# Substitutions in a minibinder against chorismate mutase

The target is chorismate mutase from Prosthecobacter.

Target sequence: MSRSWLGLYAFFAFISLGWADEKAPNSLTLLVAERLSWMDEVAEVKRAKAAPISDPVREEVLLQAMEKQGKEAGLPPERVRQFFACQILAAKAFQEDWLSRPKPESWRDRPLPDLTTEVRPRLDDIGHRMIAALVHSRQSGDAGLIVRHTRDALQQQGYAEVVIDYVIQGVKAGLSP

Starting minibinder: MSRRIRRLALRILTAYVESREPLEALRASGDPDVDPEAIARALEDLDDFIEEAAERFRSDLAGLFGPSRR

Predicted structure:
């Protein structure tokens, strides 16, 4: 109980220390973490419905939509596709590991979200904001620093290395010329 | 920290960073129609607002749970 407060205090103390300097987190780093933060809810809905983790038709629709949005924002469509394909792989790796374990106690009596009306619109919004973050990061960001900060943030949050590696592979692709 | 609380904290921090990044880009742009001192003031106001909000949020959560169990 008391240790969960330390994480929140550290988060807001970070803000109060004038993090707007060189150590301020990049929006892309925060958005990849935010997307992953939804993946336990996605996994629990799939557990309840005995649904497969992969949905290739939906995944392709997402990739095409992101390519289009990226192109409209001036991004190379292939780099945008590679970025999001890797985020999908990271999300699936998380869900596979999550579902390999028994239903967590924290989820036993917790109502499930509606995937279509609650979760997916949030994931769509995050994806749209990731396009803006890619534009910003390519124009004014340090790609190596963003990669390092993203790896460190996800390690600090306890994500498995396979999940982190997929995220980083995507971030590197999205920030490549 | 519970995943739901972490997600809320991430959303708050992300919104702040997303507000800040375009202002920094505009200040650095060299655009003659942009007053960089006005942008610097806007950034300072945003940072002050967020710091105040973060402290209030911290205080409310500390009051709810406290440093030890009851």
């Amino acid at each position: 109980m008391s240790r969960s407060w330390l994480g929140l205090y550290a988060f807001f103390a970070f803000i109060s220390l004038g993090w707007a300097d060189e150590k301020a987190p990049n929006s892309l780093t925060l958005l990849v973490a935010e997307r992953l933060s939804w993946m336990d809810e996605v996994a629990e809905v799939k557990r309840a419905k005995a649904a497969p983790i992969s949905d290739p038709v939906r995944e392709e629709v997402l990739l095409q939509a992101m390519e289009k949005q990226g192109k409209e924002a001036g991004l190379p469509p292939e780099r945008v596709r590679q970025f999001f394909a890797c985020q999908i792989l990271a999300a699936k790796a998380f869900q596979e590991d999550w579902l390999s374990r028994p239903k967590p106690e924290s989820w036993r009596d917790r109502p499930l979200p509606d995937l279509t009306t609650e979760v997916r619109p949030r994931l769509d919004d995050i994806g749209h904001r990731m396009i803006a973050a890619l534009v910003h990061s390519r124009q004014s960001g340090d790609a190596g620093l963003i990669v390092r900060h993203t790896r460190d943030a996800l390690q600090q949050q306890g994500y498995a290395e396979v999940v982190i590696d997929y995220v980083i592979q995507g971030v590197k692709a999205g920030l490549s010329p | 920290m519970s995943r739901r609380i972490r997600r809320l904290a991430l959303r708050i921090l992300t919104a702040y960073v997303e507000s800040r990044e375009p202002l920094e880009a505009l200040r650095a742009s060299g655009d003659p129609d942009v007053d960089p001192e006005a942008i610097a003031r806007a950034l300072e106001d945003l940072d002050d607002f967020i710091e105040e909000a973060a402290e209030r949020f911290r205080s409310d959560l500390a009051g709810l749970f406290g440093p030890s169990r009851r």

Every structure and outcome here comes from prediction, not from measurement.

## Helix 1 and the far end of helix 2

Round 1 makes R4H, R6L and L64F in the starting binder, the first parent. Binder Arg4 lies against target Arg110, Arg6 hydrogen-bonds to the backbone of target Gln157, and Leu64 has no regular partner. The calculation strongly disfavors the variant and cannot place it reliably. Leucine cannot make the side-chain hydrogen bond, which may outweigh any relief of repulsion near target Arg110.

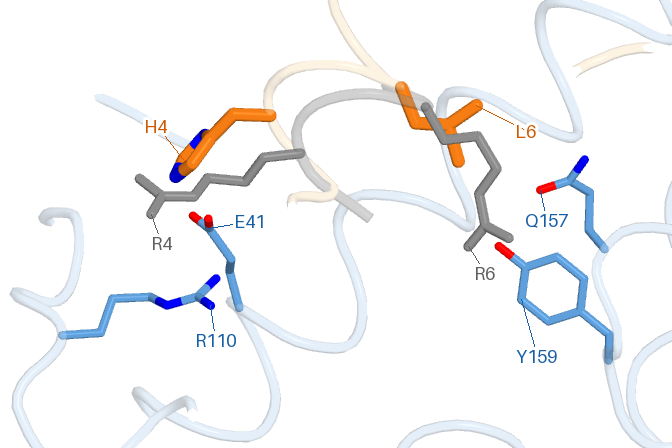
R6L and R4H near target Glu41, Arg110, Gln157 and Tyr159, with old side chains gray, new ones orange and target residues blue. Only one of the repeated predictions is pictured each time, with dashes for its possible hydrogen bonds; only those that persist from model to model count as bonds in the text.

Round 2 tries V17L and F65Y on the same parent. Binder Val17 nestles among target Trp19, Pro25, Ser27 and Leu30, while binder Phe65 touches target Trp5. The pair underperforms badly in silico. No dependable complex emerges; leucine may be too long for the valine's niche, though the tyrosine could also be responsible.

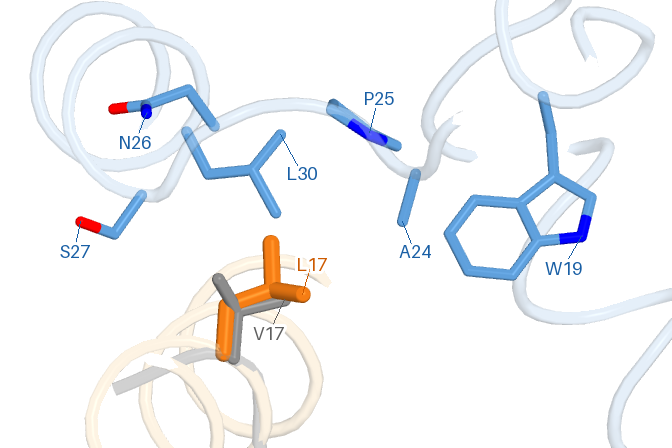
V17L among target Trp19, Pro25, Ser27 and Leu30.

Round 3 replaces three binder aromatics through Y16H, F57L and F65R. Tyr16 rests on target Trp19, Phe57 on target Leu8 and Phe12, and Phe65 on target Trp5. By the model, the result is far less likely to bind. Its placement is uncertain, but smaller or more polar side chains plausibly cover this hydrophobic stretch less well.

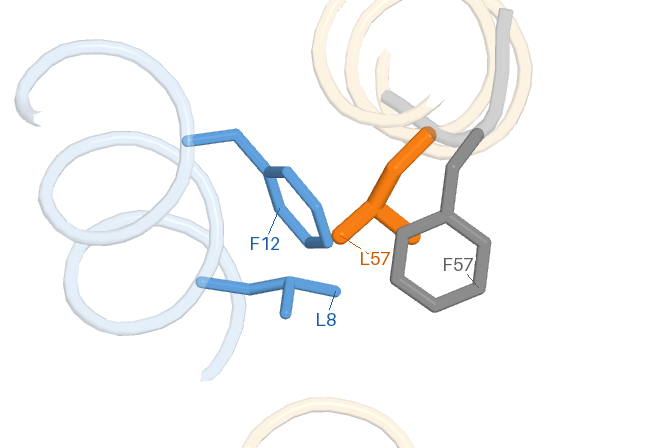
F57L beside target Leu8 and Phe12, with the variant overlaid on the parent's pose.

Round 4 combines T14F and F57V. Binder Thr14 sits against target Leu30 and Leu31, and binder Phe57 against target Leu8 and Phe12. The modelled interaction gets much weaker, with no trustworthy arrangement of the chains. A ring at position 14 may crowd the target helix, while valine at 57 may fall short of its partners. The starting design remains the parent.

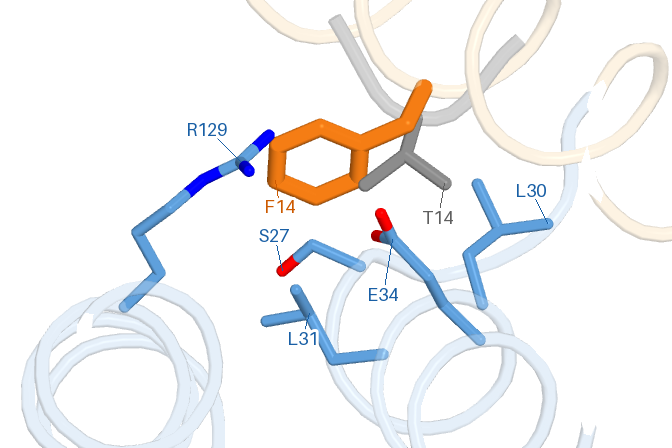
T14F facing target Leu30, Leu31, Glu34 and Arg129.

## Around target Phe11, Glu34 and Arg129

Round 5 introduces A15R in helix 1 and A54V in helix 2. Binder Ala15 has no consistent contact, and Ala54 touches target Phe12. This variant outperforms the parent in silico and replaces it. Arg15 forms a salt bridge with target Asp125, although it also lies against the like-charged target Arg129. Val54 meets target Leu8 and Phe11. Elsewhere, binder Asp47 reaches target Ser4, and binder Leu13 loses target Phe11. The new charge pair, the added hydrophobic surface or both could explain the gain.

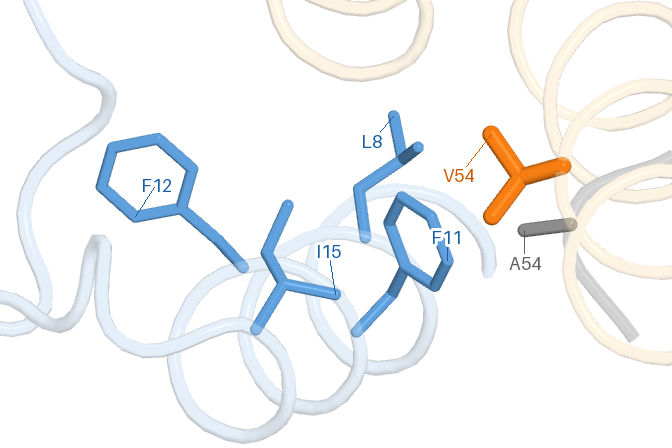
A54V near target Leu8, Phe11, Phe12 and Ile15.

Round 6 makes R11H, L13V and R15Q along helix 1. Binder Arg11 touches target Glu34 but sits near target Arg122, Leu13 contacts target Phe12 and Leu30, and Arg15 pairs with target Asp125. The modelled interaction gets stronger, and all three substitutions carry forward. His11 hydrogen-bonds to target Glu34, Val13 adds target Phe11 to the leucine's partners, and Gln15 only grazes target Arg129. A new hydrogen bond and less positive charge near the target's arginines may more than repay the lost salt bridge and lost contacts with target Ser4 and Leu17.

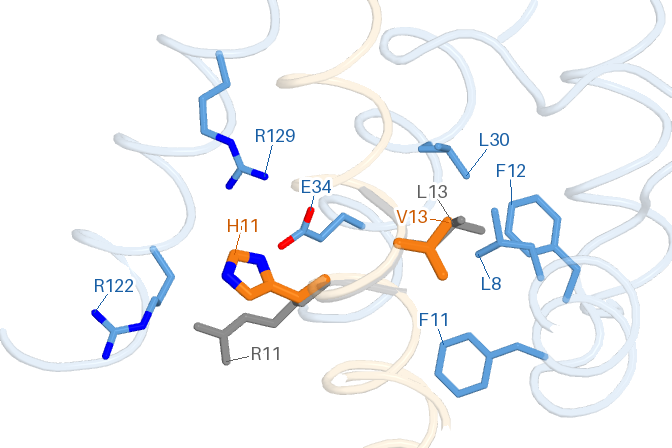
L13V and R11H with target Phe11, Phe12, Leu30, Glu34 and Arg122.

Round 7 tests H11Y, E21N and E51Q. Binder His11 bonds to target Glu34, and Glu51 skims target Arg3 and Ser4. Binder Glu21 hydrogen-bonds to both backbone and side chain of target Ser27 and touches target His136. The set is heavily disfavored by the calculation, which finds no convincing pose. Asparagine may be too short, and tyrosine too large, to preserve the hydrogen bonds.

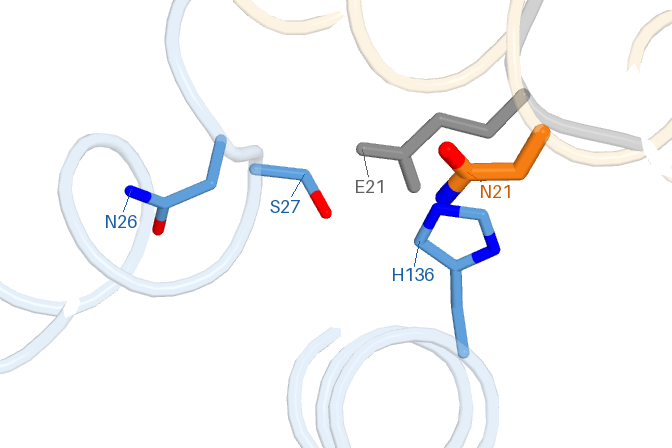
E21N beside target Asn26, Ser27 and His136.

Round 8 pairs M1A with E18D. Binder Met1 has no stable contact in this parent, whereas Glu18 leans on target Leu31 and forms a salt bridge with target Arg129. The model makes this variant much less likely to bind and leaves its position unresolved. Aspartate keeps the charge but is one methylene shorter, suggesting that reach matters, although M1A cannot be ruled out.

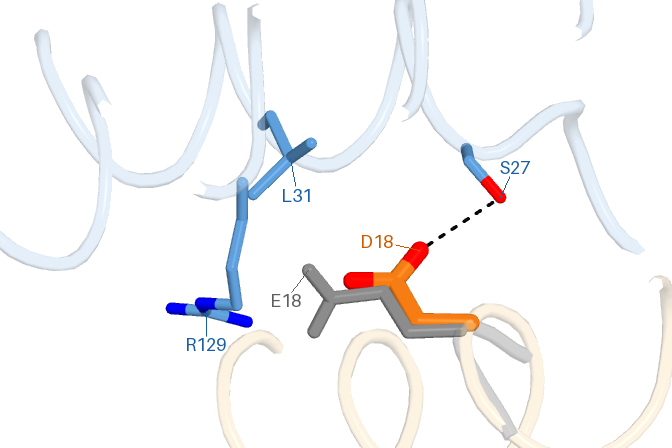
E18D near target Ser27, Leu31 and Arg129.

Round 9 restores three starting residues with H11R, V13L and V54A. In the parent, His11 bonds to target Glu34 and both valines touch target Phe11, with Val13 also on target Phe12 and Leu30. The reversion underperforms in silico. Binder Arg11 loses target Glu34 and again approaches target Arg122, while Leu13 and Ala54 keep the valines' partners. Position 11 is therefore the likeliest cause, though it is not tested alone.

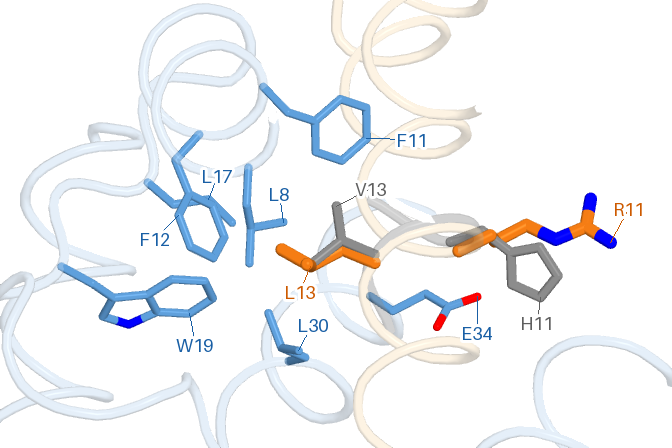
V13L and H11R with target Phe11, Phe12, Leu30 and Glu34.

## The hydrophobic surface at target Leu8, Phe11 and Leu30

Round 10 brings T14A, I50F and R69A. Binder Thr14 contacts target Leu30 and Leu31, Ile50 scarcely reaches target Leu8, and Arg69 in the tail has no lasting partner. The calculation favors the combination, which becomes the parent. Phe50 now rests on target Leu8, Ala14 just brushes target Leu30, Glu34 and Arg129, and Ala69 stays free. Binder Glu18, Asp47 and Phe57 gain packing against target Arg129, Ser4 and Phe14, respectively. A smaller residue at 14 may let the helices settle while the ring at 50 fills a gap.

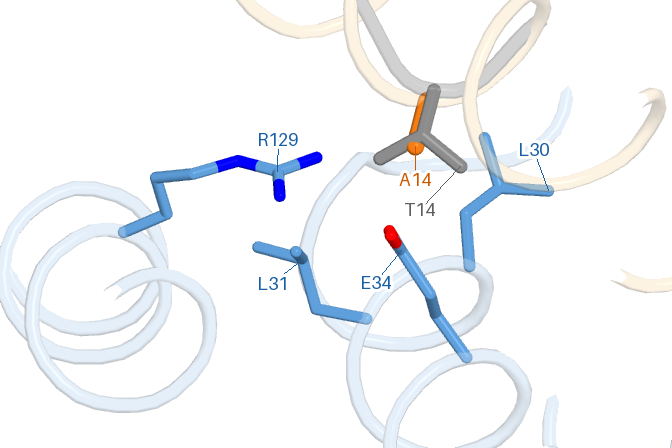
T14A facing target Leu30, Leu31, Glu34 and Arg129.

Round 11 applies A25V and F57Y. Binder Ala25 lightly touches target His136 and Ser140, and binder Phe57 lies against target Phe11 and Phe14. The modelled interaction weakens. Val25 adds no contact and Tyr57 has no steady partner, while the binder shifts and gives up contacts with target Ser4, Leu8 and Ile15. The tyrosine hydroxyl is probably costly to bury among nonpolar rings.

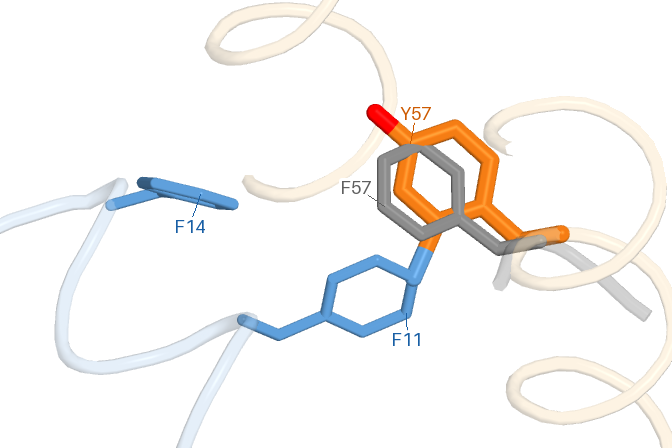
F57Y beside target Phe11 and Phe14.

Round 12 consists of V54M, F57W and S68A. Binder Val54 and Phe57 share target Phe11, the latter also meeting target Phe14, while binder Ser68 makes no regular contact. By the model, binding becomes less likely. None of the new side chains holds on to the target, and the shifted pose separates binder Phe50 from target Leu8 and breaks the bond from binder Arg3 to target Ser37. The larger residues may not fit this patch.

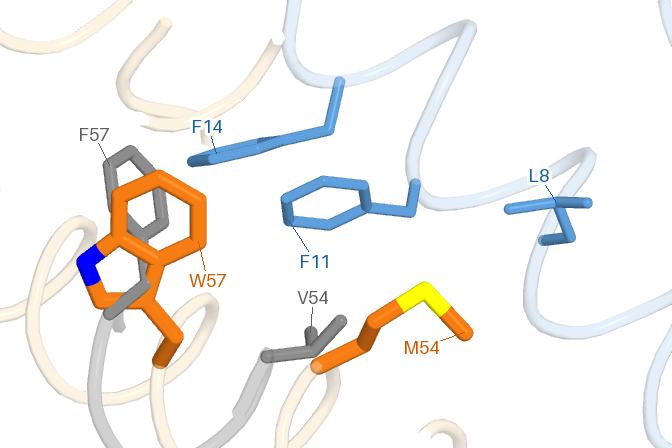
F57W and V54M near target Leu8, Phe11 and Phe14.

Round 13 makes R6M, V13Q and R70Q. Binder Arg6 touches target Gln157, Val13 sits among target Phe11, Phe12 and Leu30, and the binder's terminal Arg70 has no fixed partner. The variant is disfavored by the calculation. Met6 retains target Gln157 and Gln70 stays free, but Gln13 trades both phenylalanines for target Trp19. Binder Ala9 also loses target Phe11, and binder Phe57 and Leu61 lose target Phe14. A polar amide may be unsettling the hydrophobic cluster.

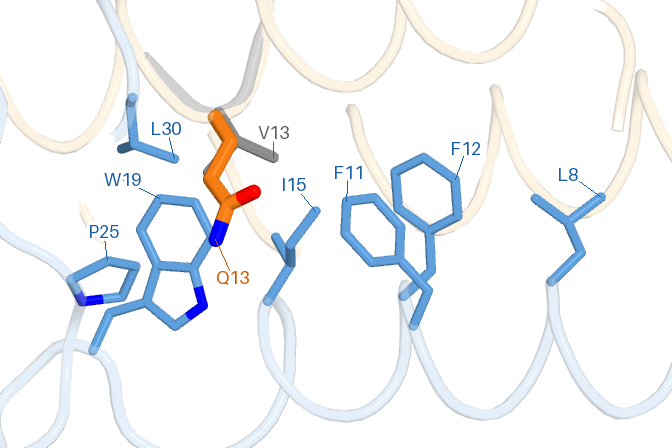
V13Q among target Phe11, Phe12, Trp19 and Leu30.

Round 14 joins V13Q to Q15R and V54M. Both binder valines contact target Phe11, Val13 also meets target Phe12 and Leu30, and binder Gln15 skims target Arg129. In silico, the trio underperforms the parent. Arg15 regains the salt bridge to target Asp125, and Met54 reaches target Leu8 and Phe11, so methionine can pack here. However, Gln13 again leaves the phenylalanines, and the binder moves, losing helix 2 contacts at positions 47, 50 and 57. Glutamine at 13 is the shared suspect in this round and the previous one.

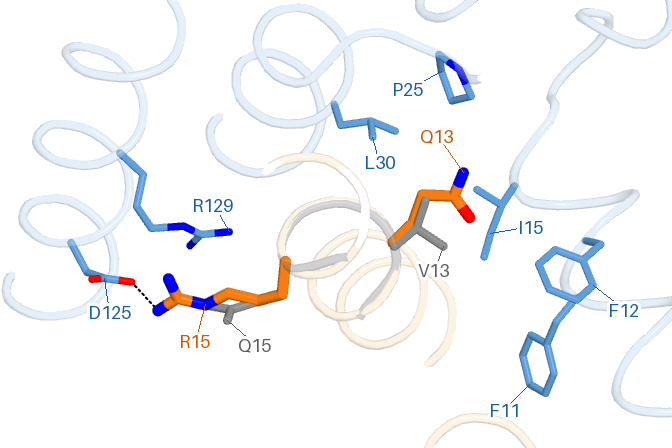
V13Q and Q15R with target Phe11, Ile15, Leu30, Asp125 and Arg129.

## Along the contact face of helix 1

Round 15 introduces R7A, A14T and E21R. Binder Arg7 forms salt bridges with target Asp40 and Glu41, bonds to the backbone of target Ser37 and lies on target Trp38. Binder Ala14 grazes target Leu30, and Glu21 bonds to target Ser27. The modelled interaction becomes far weaker, with no reliable pose. Earlier parents accommodate Thr14, so removing one polar anchor and reversing the charge of another seems the better explanation.

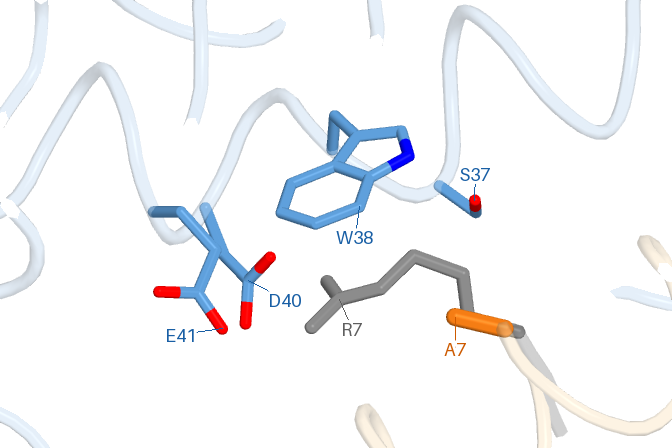
R7A near target Ser37, Trp38, Asp40 and Glu41, with the variant overlaid on the parent's pose.

Round 16 tries R4V, A9L and A14N. Binder Arg4 adjoins target Arg110, Ala9 touches target Phe11 and Ile15, and Ala14 brushes target Leu30, Glu34 and Arg129. The calculation disfavors this set by a wide margin. There are no dependable contacts to explain why, but enlarging two alanines that face the target could hold the chains apart.

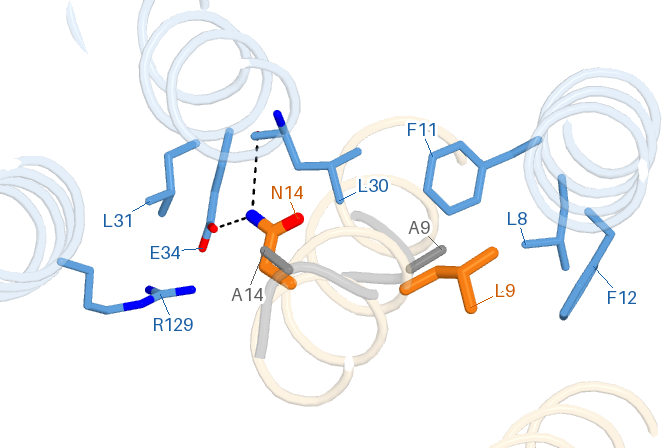
A14N and A9L near target Phe11, Leu30, Leu31 and Glu34.

## The whole interface

The best design is the one from round 10, which far outperforms the start in silico and has a confidently predicted interface. It carries R11H, L13V, T14A, A15Q, I50F, A54V and R69A.

Final sequence: MSRRIRRLALHIVAQYVESREPLEALRASGDPDVDPEAIARALEDLDDFFEEAVERFRSDLAGLFGPSAR

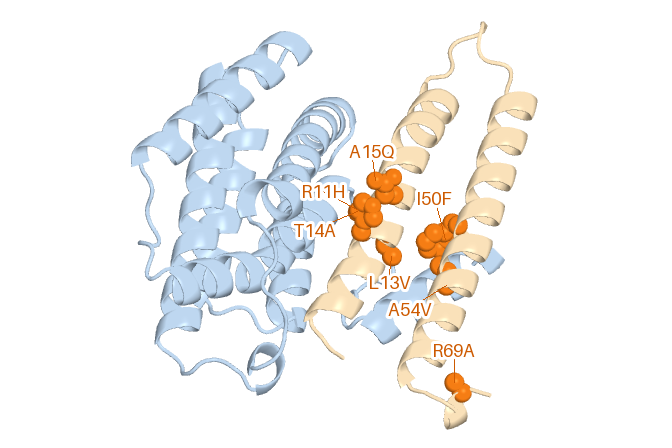
The final complex, with the target pale blue, the binder pale orange and side chains that differ from the start as orange spheres.

The predictions favor polar anchors spread along helix 1. Binder Arg3 (never varied) and Arg7 engage the target's backbone near Ser37 and its acidic Asp40 and Glu41 patch. Histidine at 11 bonds to target Glu34, and glutamates at 18 and 21 reach target Arg129 and Ser27. Between these anchors the model prefers compact nonpolar residues: alanine at 9 and 14 and valine at 13 and 17, alongside the unchanged Leu10. On helix 2, it favors Phe50, Val54 and Phe57 covering target Leu8, Phe11 and Phe14.

Because every round changes several residues, advice on any single position is an inference. The predictions argue against removing the arginine at 7, shortening the glutamates at 18 and 21, reversing the charge at 21, or adding bulk at 9, 14 and 17. They also lean against arginine or tyrosine at 11 and glutamine at 13. At 57, every variant with a smaller, larger or more polar replacement for phenylalanine is disfavored.